User: The target is an HPr-family phosphocarrier from Eubacteriales.

Target sequence: MKEEVNGMSKKEIIVSNVSEEHNNPIAELVQVACRFDSEIILESDNRRINAKSIMGIMAFNPSKGMTVNIEANGEDEQEALVAMEKFLVCE

Starting antibody Fv, numbered sequentially along each chain: VH: QITLKESGPTLVKPTQTLTLTCTFSGFSLNTVDLGISWIRQPPGKALEWLASIDYADVTTNNPSLKSRLTVTKDTSKNQVVLTMTNMDPVDTATYYCARILTIRPYGDIFDVWGQGTLVTVSS VL: DIQMTQSPSSLSTSVGDRVTITCRASQGIFKVLAWYQQKPGKAPKLLIYAASRLQSGVASRFSGSGSGTDFTFTISSLQPEDVATYFCQQLLSIPATFGQGTKLEIK

Co-folded model of the target and the binder:
């Protein structure tokens, strides 16, 4: 489900088997985020974290079945959103 | 004004456990995107990151030392405590605590450091 | 672990000269690199983050550039107060790692 809010791109996803499909999902997710210039925020419940922060991603701990809102804001926001979604849903 | 200060023993014997306290002011470790790291610098050598703890109580240890390190925090006292077991003369270093700040749209940085405290490990 | 290698190990030059220090990462780190200044007996001071972004309150004569594995730190016109050791550092992945440092002196 994709939604634009205040000049950003946003999408809700359900995290798949990241711990089984990725060798080091925390480190790899940060690296995916760092490919893009856009600000990337992951949100679940009341927790919002910067996806380019290794400390933030560790605290967020994306796990199978977790509902996550991905927000991207910047010139490459569409590419960022797609890459983050593909990683978290294991495509 | 943001400040951090390390305190604890300056001399420990081999095999003893080192406990260092970082006391900080000007911010709260309950604030999102903040954390505290411990970094050491042996005399004349490169800085070595030891461990971190963030606002959400997530701790991270350097894998080469992880079994020796414990980091805890007391947000009400603005303190973070490092415990390092089985000290050896090679652990002689200046120990720093530093604030971690996450900068949008970038990543984490160590933006403010304490003055450091020299810990000597000797018989 | 990502290894950070600096060059040169030490440098002696004159006030007003342009200073260039390089840092190489053992693998790509995008722009996740910071530069620090450390004066004798003092804690490191952050100068540059994200490879090229100047920290607030830092003089404009300091600059950084690079991406991937190769990074450059520059002082456009060396001042006497710039005598220090300079370090690069990455935090793309755990553990955070630092270069061995470049000692800068005025001859």
């Amino acid at each position: 489900m994709k939604e634009e809010v205040n000049g950003m791109s946003k999408k809700e996803i359900i995290v798949s088997n990241v711990s089984e499909e990725h060798n080091n999902p925390i480190a790899e997710l940060v690296q995916v985020a760092c490919r893009f210039d856009s600000e990337i925020i992951l949100e679940s419940d009341n927790r919002r974290i910067n996806a380019k922060s290794i400390m933030g991603i560790m605290a967020f701990n994306p796990s199978k079945g977790m509902t996550v809102n991905i927000e991207a804001n910047g010139e490459d926001e569409q590419e960022a959103l797609v890459a983050m979604e593909k990683f978290l849903v294991c495509e | 004004q943001i400040t951090l200060k390390e305190s604890g023993p300056t001399l420990v014997k081999p095999t003893q456990t080192l406990t260092l306290t970082c006391t900080f002011s000007g911010f709260s470790l309950n604030t999102v995107d903040l954390g505290i790291s411990w970094i050491r610098q042996p005399p004349g050598k490169a800085l070595e990151w030891l461990a971190s703890i963030d606002y959400a109580d997530v701790t991270t240890n350097n894998p080469s030392l992880k079994s020796r390190l414990t980091v805890t925090k007391d947000t009400s006292k603005n303190q973070v405590v490092l415990t390092m077991t089985n000290m050896d003369p090679v652990d002689t270093a200046t120990y720093y605590c530093a604030r971690i700040l996450t900068i949008r749209p970038y990543g984490d940085i160590f933006d403010v450091w304490g003055q450091g405290t020299l810990v000597t490990v000797s018989s | 672990d990502i290894q950070m290698t600096q060059s040169p190990s030490s440098l002696s030059t004159s006030v007003g000269d342009r200073v260039t220090i390089t840092c190489r990462a053992s693998q790509g780190i995008f722009k996740v690199l910071a530069w620090y200044q450390q004066k004798p007996g003092k804690a490191p001071k952050l100068l540059i983050y994200a490879a090229s972004r100047l920290q607030s309150g830092v003089a404009s004569r300091f600059s950084g550039s690079g991406s991937g594995t190769d990074f450059t730190f520059t002082i456009s016109s060396l001042q006497p107060e710039d005598v220090a050791t300079y370090f690069c550092q990455q935090l793309l992945s755990i553990p955070a790692t630092f270069g061995q440092g470049t000692k800068l002196e005025i001859k």

Expert: All structures and outcomes here come from prediction, and none reflects a measured affinity.

User: What does light-chain Phe30Val do?

Expert: It is disfavored by the calculation. In CDR-L1, the phenylalanine lies against Gln31, Cys34 and Arg35 on a target helix, while valine reaches only Cys34. Light-chain Val32 and Leu92 gain contacts on that helix, but apparently cannot make up for the broad ring. The starting design remains the reference.

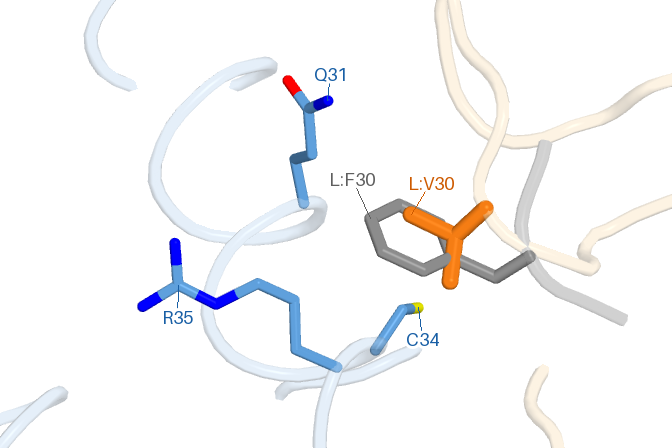
Light-chain Phe30Val beside target Gln31, Cys34 and Arg35, with the old side chain gray, the new one orange and target residues blue. Only one of the repeated predictions is pictured each time, with dashes for its possible hydrogen bonds; only those that persist from model to model count as bonds in the text.

User: And light-chain Phe30Met?

Expert: The calculation disfavors this too. Methionine reaches target Gln31 and Cys34 but misses Arg35. A flexible chain probably covers this helix less well than a flat ring, and Phe30 stays.

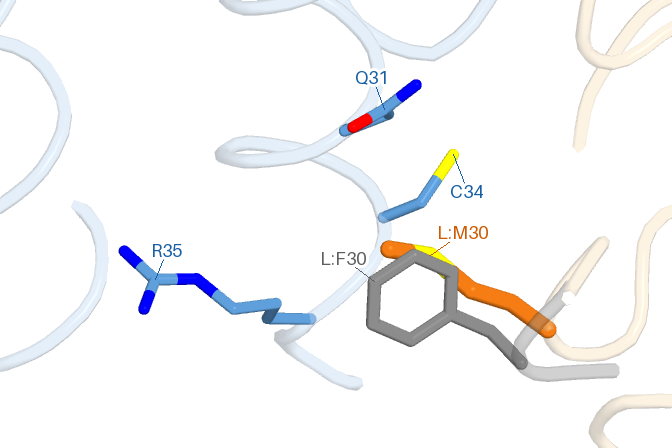
Light-chain Phe30Met with target Gln31, Cys34 and Arg35.

User: How does heavy-chain Val32Leu/Ser52Arg fare?

Expert: It is strongly disfavored and is dropped. In the reference, Val32 in CDR-H1 grazes target Arg48, and Ser52 in CDR-H2 rests against target Met55. The variant cannot be placed reliably on the target, so its contacts are unknown. A long, charged arginine may crowd the methionine, but neither change is tested alone.

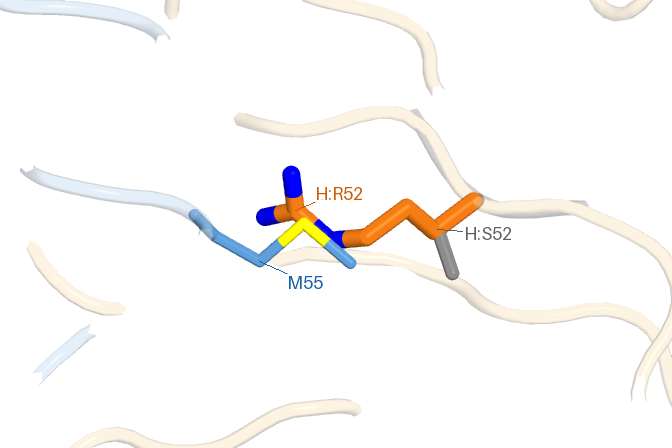
Heavy-chain Ser52Arg near target Met55, with the variant laid onto the reference pose.

User: What about light-chain Ile94Tyr?

Expert: The calculation favors it, making this variant the reference. The CDR-L3 residue keeps its contact with target Ile54 and trades Met55 for Met58. On the heavy chain, Asp54 replaces Ser52 against target Met55, and Asp108 gains hydrogen bonds to the backbone of target Ile54 and Met55. The larger ring may seat this hydrophobic helix in a way that suits both chains.

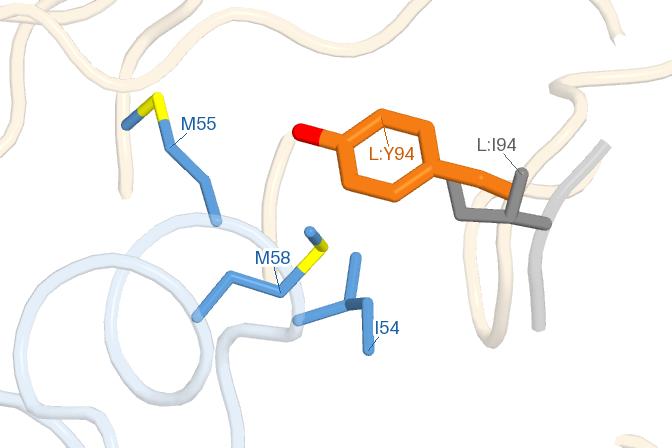
Light-chain Ile94Tyr with target Ile54, Met55 and Met58.

User: What happens with heavy-chain Thr102Ser?

Expert: This change is favored and carried forward. In CDR-H3, threonine touches target Asn50 and Ser53 and hydrogen-bonds to Ser53. Serine bonds to Asn50 instead. Losing the methyl group plausibly lets the hydroxyl and its loop fit better along the target strand.

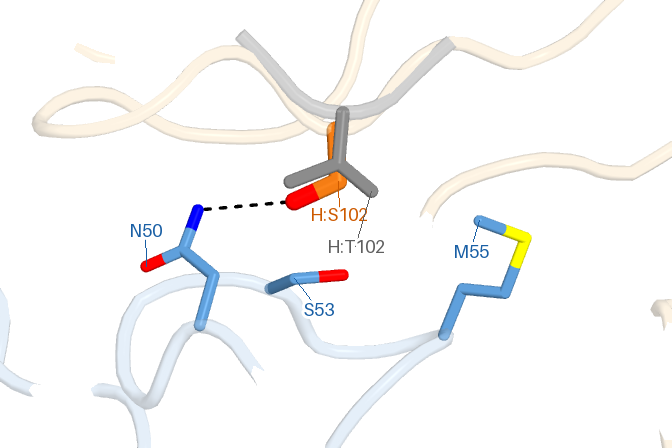
Heavy-chain Thr102Ser among target Asn50, Ser53 and Met55.

User: And light-chain Val32Gln/Ser93Leu?

Expert: The pair is favored by the calculation and joins the reference. In CDR-L1, Val32 only brushes target Cys34, whereas glutamine packs against it and hydrogen-bonds to the backbone of target Lys52. In CDR-L3, Ser93 has a marginal contact with target Ile54, whereas leucine settles against target Ala27. Both longer side chains appear to fill unused space, though their contributions cannot be separated here.

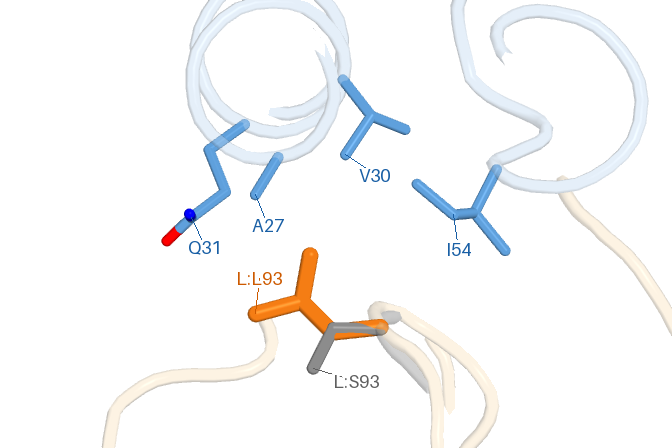
Light-chain Ser93Leu with target Ala27, Val30, Gln31 and Ile54.

User: How about heavy-chain Asp54Tyr with light-chain Tyr94Leu?

Expert: The calculation has no clear preference, so the reference stands. The new CDR-H2 tyrosine extends from target Met55 to Gly56 and Ala59, and heavy-chain Ser52, Val58 and Thr60 gain packing. Light-chain Leu94 keeps target Ile54 but exchanges Met58 for Met55. Meanwhile, heavy-chain Asp108 and light-chain Gln32 lose their hydrogen bonds to the target backbone, which may cancel the added packing.

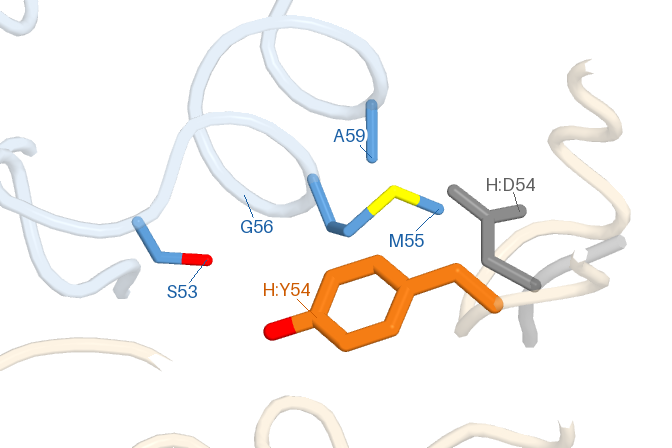
Heavy-chain Asp54Tyr with target Ser53, Met55, Gly56 and Ala59.

User: What does heavy-chain Gly35Asp do?

Expert: It is neither favored nor disfavored, and glycine stays. Aspartate turns a glancing CDR-H1 contact with target Met55 into a fuller one. However, heavy-chain Asp54 and Val58 lose target Met55 and Met58, respectively, and heavy-chain Ile103 loses its backbone hydrogen bond to target Asn50. Contact seems merely to be redistributed.

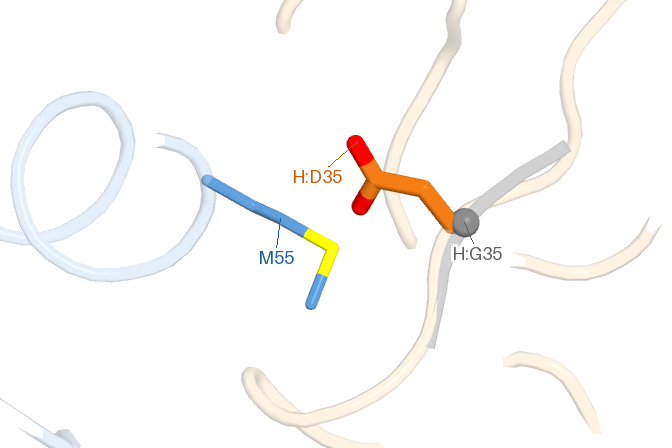
Heavy-chain Gly35Asp next to target Met55.

User: And heavy-chain Asp54Met with light-chain Tyr94Leu?

Expert: This variant comes out about level and is not kept. Methionine touches target Met55 as aspartate does, and leucine again shifts from target Met58 to Met55. Heavy-chain Trp49 and Ser52 also reach Met55, and heavy-chain Val32 meets target Ile49, but heavy-chain Val58 leaves target Met58. Extra coverage of one target methionine may offset less coverage of the other.

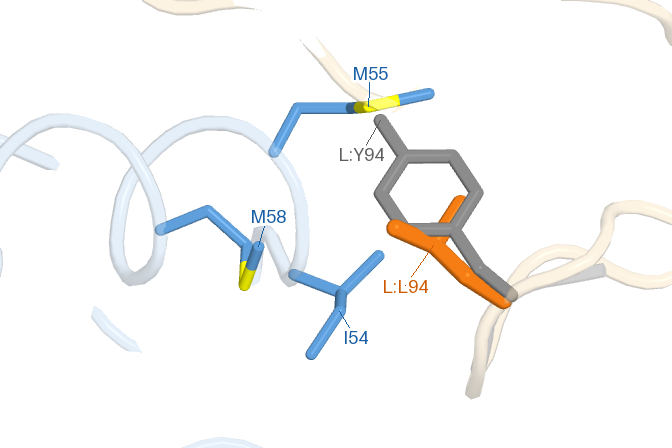
Light-chain Tyr94Leu with target Ile54, Met55 and Met58.

User: What about heavy-chain Ser102Thr with light-chain Tyr94Val?

Expert: The calculation strongly disfavors it, and the reference holds. Threonine touches target Asn50 without serine's hydrogen bond, and heavy-chain Ile103 also loses its bond to Asn50. Valine still reaches target Ile54 and Met58, while heavy-chain packing shifts along that helix. Undoing the favored serine probably accounts for some of the drop, and valine's smaller surface may add to it.

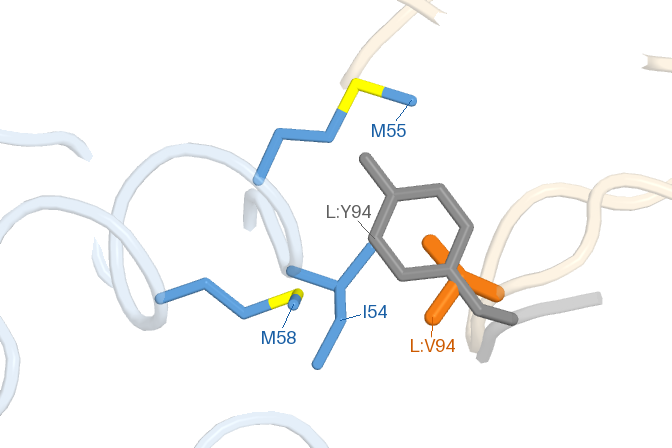
Light-chain Tyr94Val against target Ile54, Met55 and Met58.

User: How does heavy-chain Asp54Ile compare?

Expert: It makes little difference, so aspartate stays. Isoleucine keeps target Met55 and adds Ala59, with further packing from heavy-chain Val32 and Asp108. In exchange, heavy-chain Val58 loses target Met58, and heavy-chain Pro105 loses its backbone hydrogen bond to target Lys52. A hydrophobic residue suits this patch chemically, yet brings no net predicted gain.

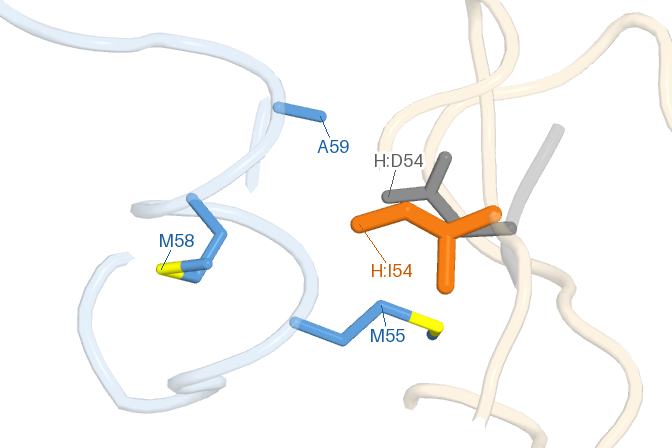
Heavy-chain Asp54Ile with target Met55, Met58 and Ala59.

User: What happens with light-chain Gln32Gly?

Expert: It is heavily disfavored by the calculation, and glutamine is retained. Glycine removes the side chain that rests on target Cys34 and bonds to the backbone of target Lys52, and it may also loosen the loop. No dependable binding pose emerges, so this explanation is inferred from the reference's contacts.

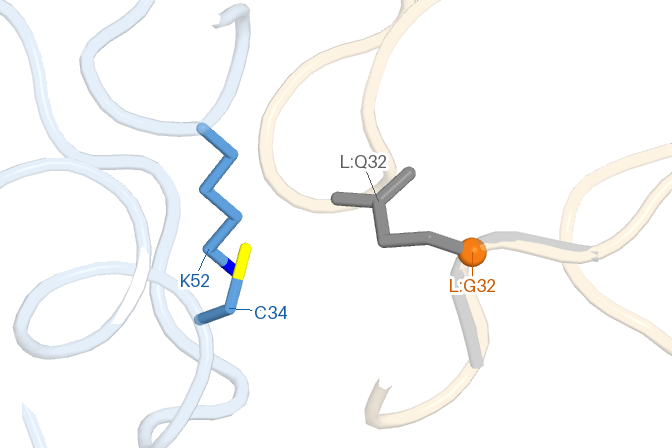
Light-chain Gln32Gly near target Cys34 and Lys52, with the variant superimposed on the reference pose.

User: And heavy-chain Thr60Val?

Expert: The result is essentially unchanged, as is the reference. Replacing a hydroxyl with a methyl firms up a faint CDR-H2 contact with target Met58, but that contact seems too peripheral to matter.

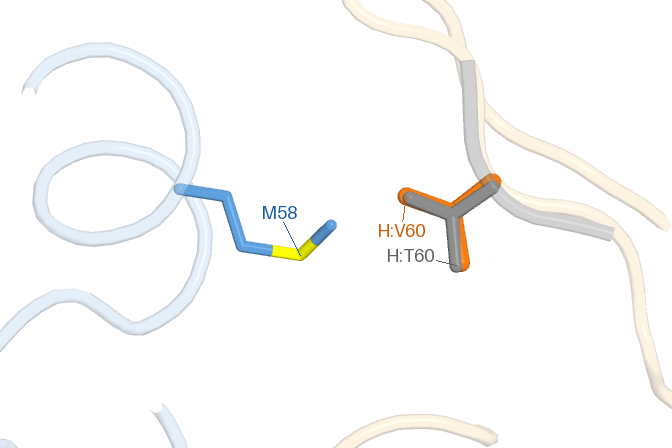
Heavy-chain Thr60Val beside target Met58.

User: What does heavy-chain Gly35Leu/Ser102His do?

Expert: This pair is disfavored by a wide margin and is set aside. Leucine packs against target Met55, histidine meets target Asn50 and Ser53, and light-chain Leu93 and Tyr94 gain contacts. Yet the hydrogen bonds from heavy-chain Ser102 and Ile103 to target Asn50 vanish, along with packing by heavy-chain Asp54 and Val58. Added bulk may displace CDR-H3 along the strand, though either change could be responsible.

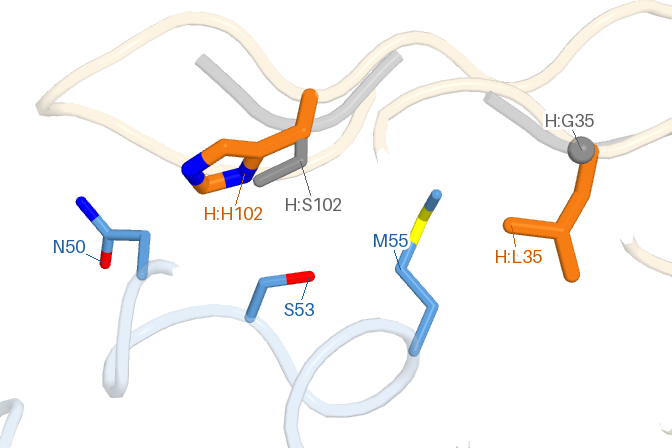
Heavy-chain Gly35Leu/Ser102His with target Asn50, Ser53 and Met55.

User: How about heavy-chain Arg104Tyr?

Expert: The calculation rates it about even, and arginine stays. This CDR-H3 arginine lies against target Ile41 and Asn50 and hydrogen-bonds to the backbone of target Arg48, close to that residue's positive charge. Tyrosine keeps only Ile41, and heavy-chain Pro105 loses its bond to target Lys52. Relief of charge repulsion may balance those losses.

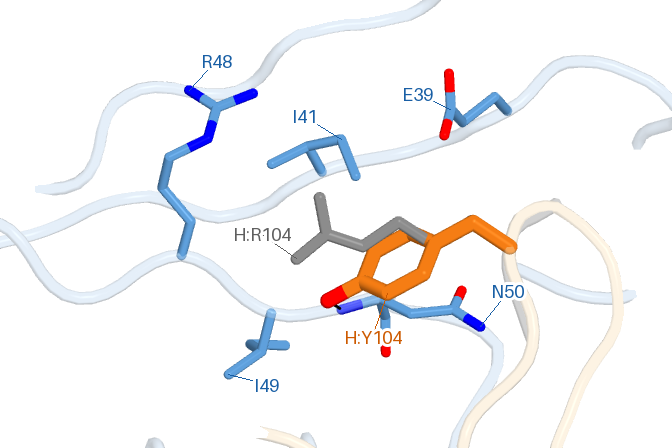
Heavy-chain Arg104Tyr with target Glu39, Ile41, Arg48, Ile49 and Asn50.

User: And heavy-chain Ile36Leu/Asp54Asn?

Expert: It is neither favored nor disfavored, so it is not adopted. Position 36 in CDR-H1 makes no consistent target contact with either side chain. Asparagine touches target Met55 just as aspartate does, suggesting that the charge is dispensable. Heavy-chain Ile103 loses its backbone bond to target Asn50 at no evident net cost.

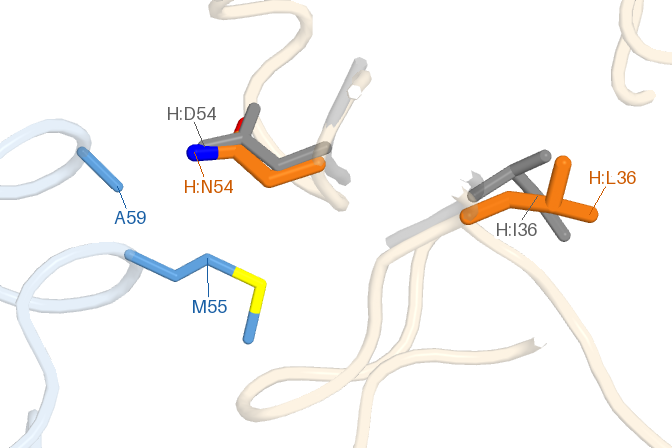
Heavy-chain Ile36Leu/Asp54Asn with target Met55 and Ala59.

User: Which design is best overall?

Expert: The variant carrying heavy-chain Thr102Ser and light-chain Val32Gln/Ser93Leu/Ile94Tyr. The calculation strongly favors it over the start, and its interface is predicted with confidence.

Its sequence: VH: QITLKESGPTLVKPTQTLTLTCTFSGFSLNTVDLGISWIRQPPGKALEWLASIDYADVTTNNPSLKSRLTVTKDTSKNQVVLTMTNMDPVDTATYYCARILSIRPYGDIFDVWGQGTLVTVSS VL: DIQMTQSPSSLSTSVGDRVTITCRASQGIFKQLAWYQQKPGKAPKLLIYAASRLQSGVASRFSGSGSGTDFTFTISSLQPEDVATYFCQQLLLYPATFGQGTKLEIK

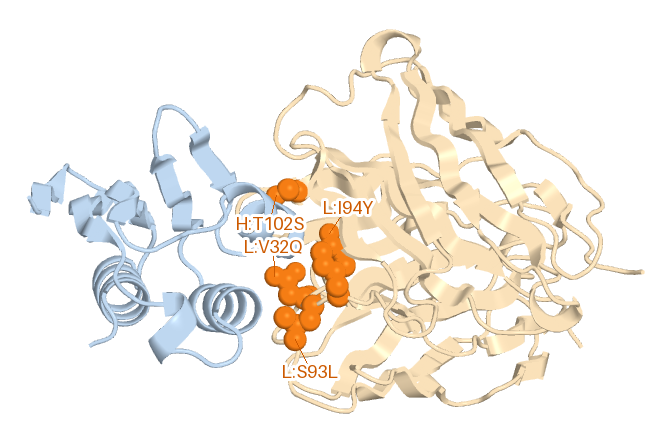
The whole final complex, with the target pale blue, the binder pale orange and side chains that differ from the start as orange spheres.

User: What does this target want from a binder?

Expert: The predictions favor packing on its two helices combined with hydrogen bonds along the adjoining strand and loop.

On the target helix spanning Ala27 to Arg35, they prefer phenylalanine at light-chain 30, plus the pairing of glutamine at light-chain 32, which also reaches the target Lys52 backbone, with leucine at light-chain 93. Against target Ile54 and Met58, they favor tyrosine over isoleucine at light-chain 94, with leucine comparable when heavy-chain 54 also changes. Light-chain Leu91 and heavy-chain Ile100 add hydrophobic cover over target Ile54 and Met55.

Along target Asn50 to Met55, CDR-H3 supplies the modelled hydrogen bonds, through a small serine at heavy-chain 102, the loop's backbone and heavy-chain Asp108. Heavy-chain 54, 60 and 104 tolerate the replacements tried without improving.

The predictions argue against replacing the ring at light-chain 30 or putting glycine at light-chain 32. Paired changes also suggest caution with valine at light-chain 94 and bulk at heavy-chain 52 or 102. Extra packing that costs the hydrogen bonds around target Asn50 and Lys52 brings no predicted benefit.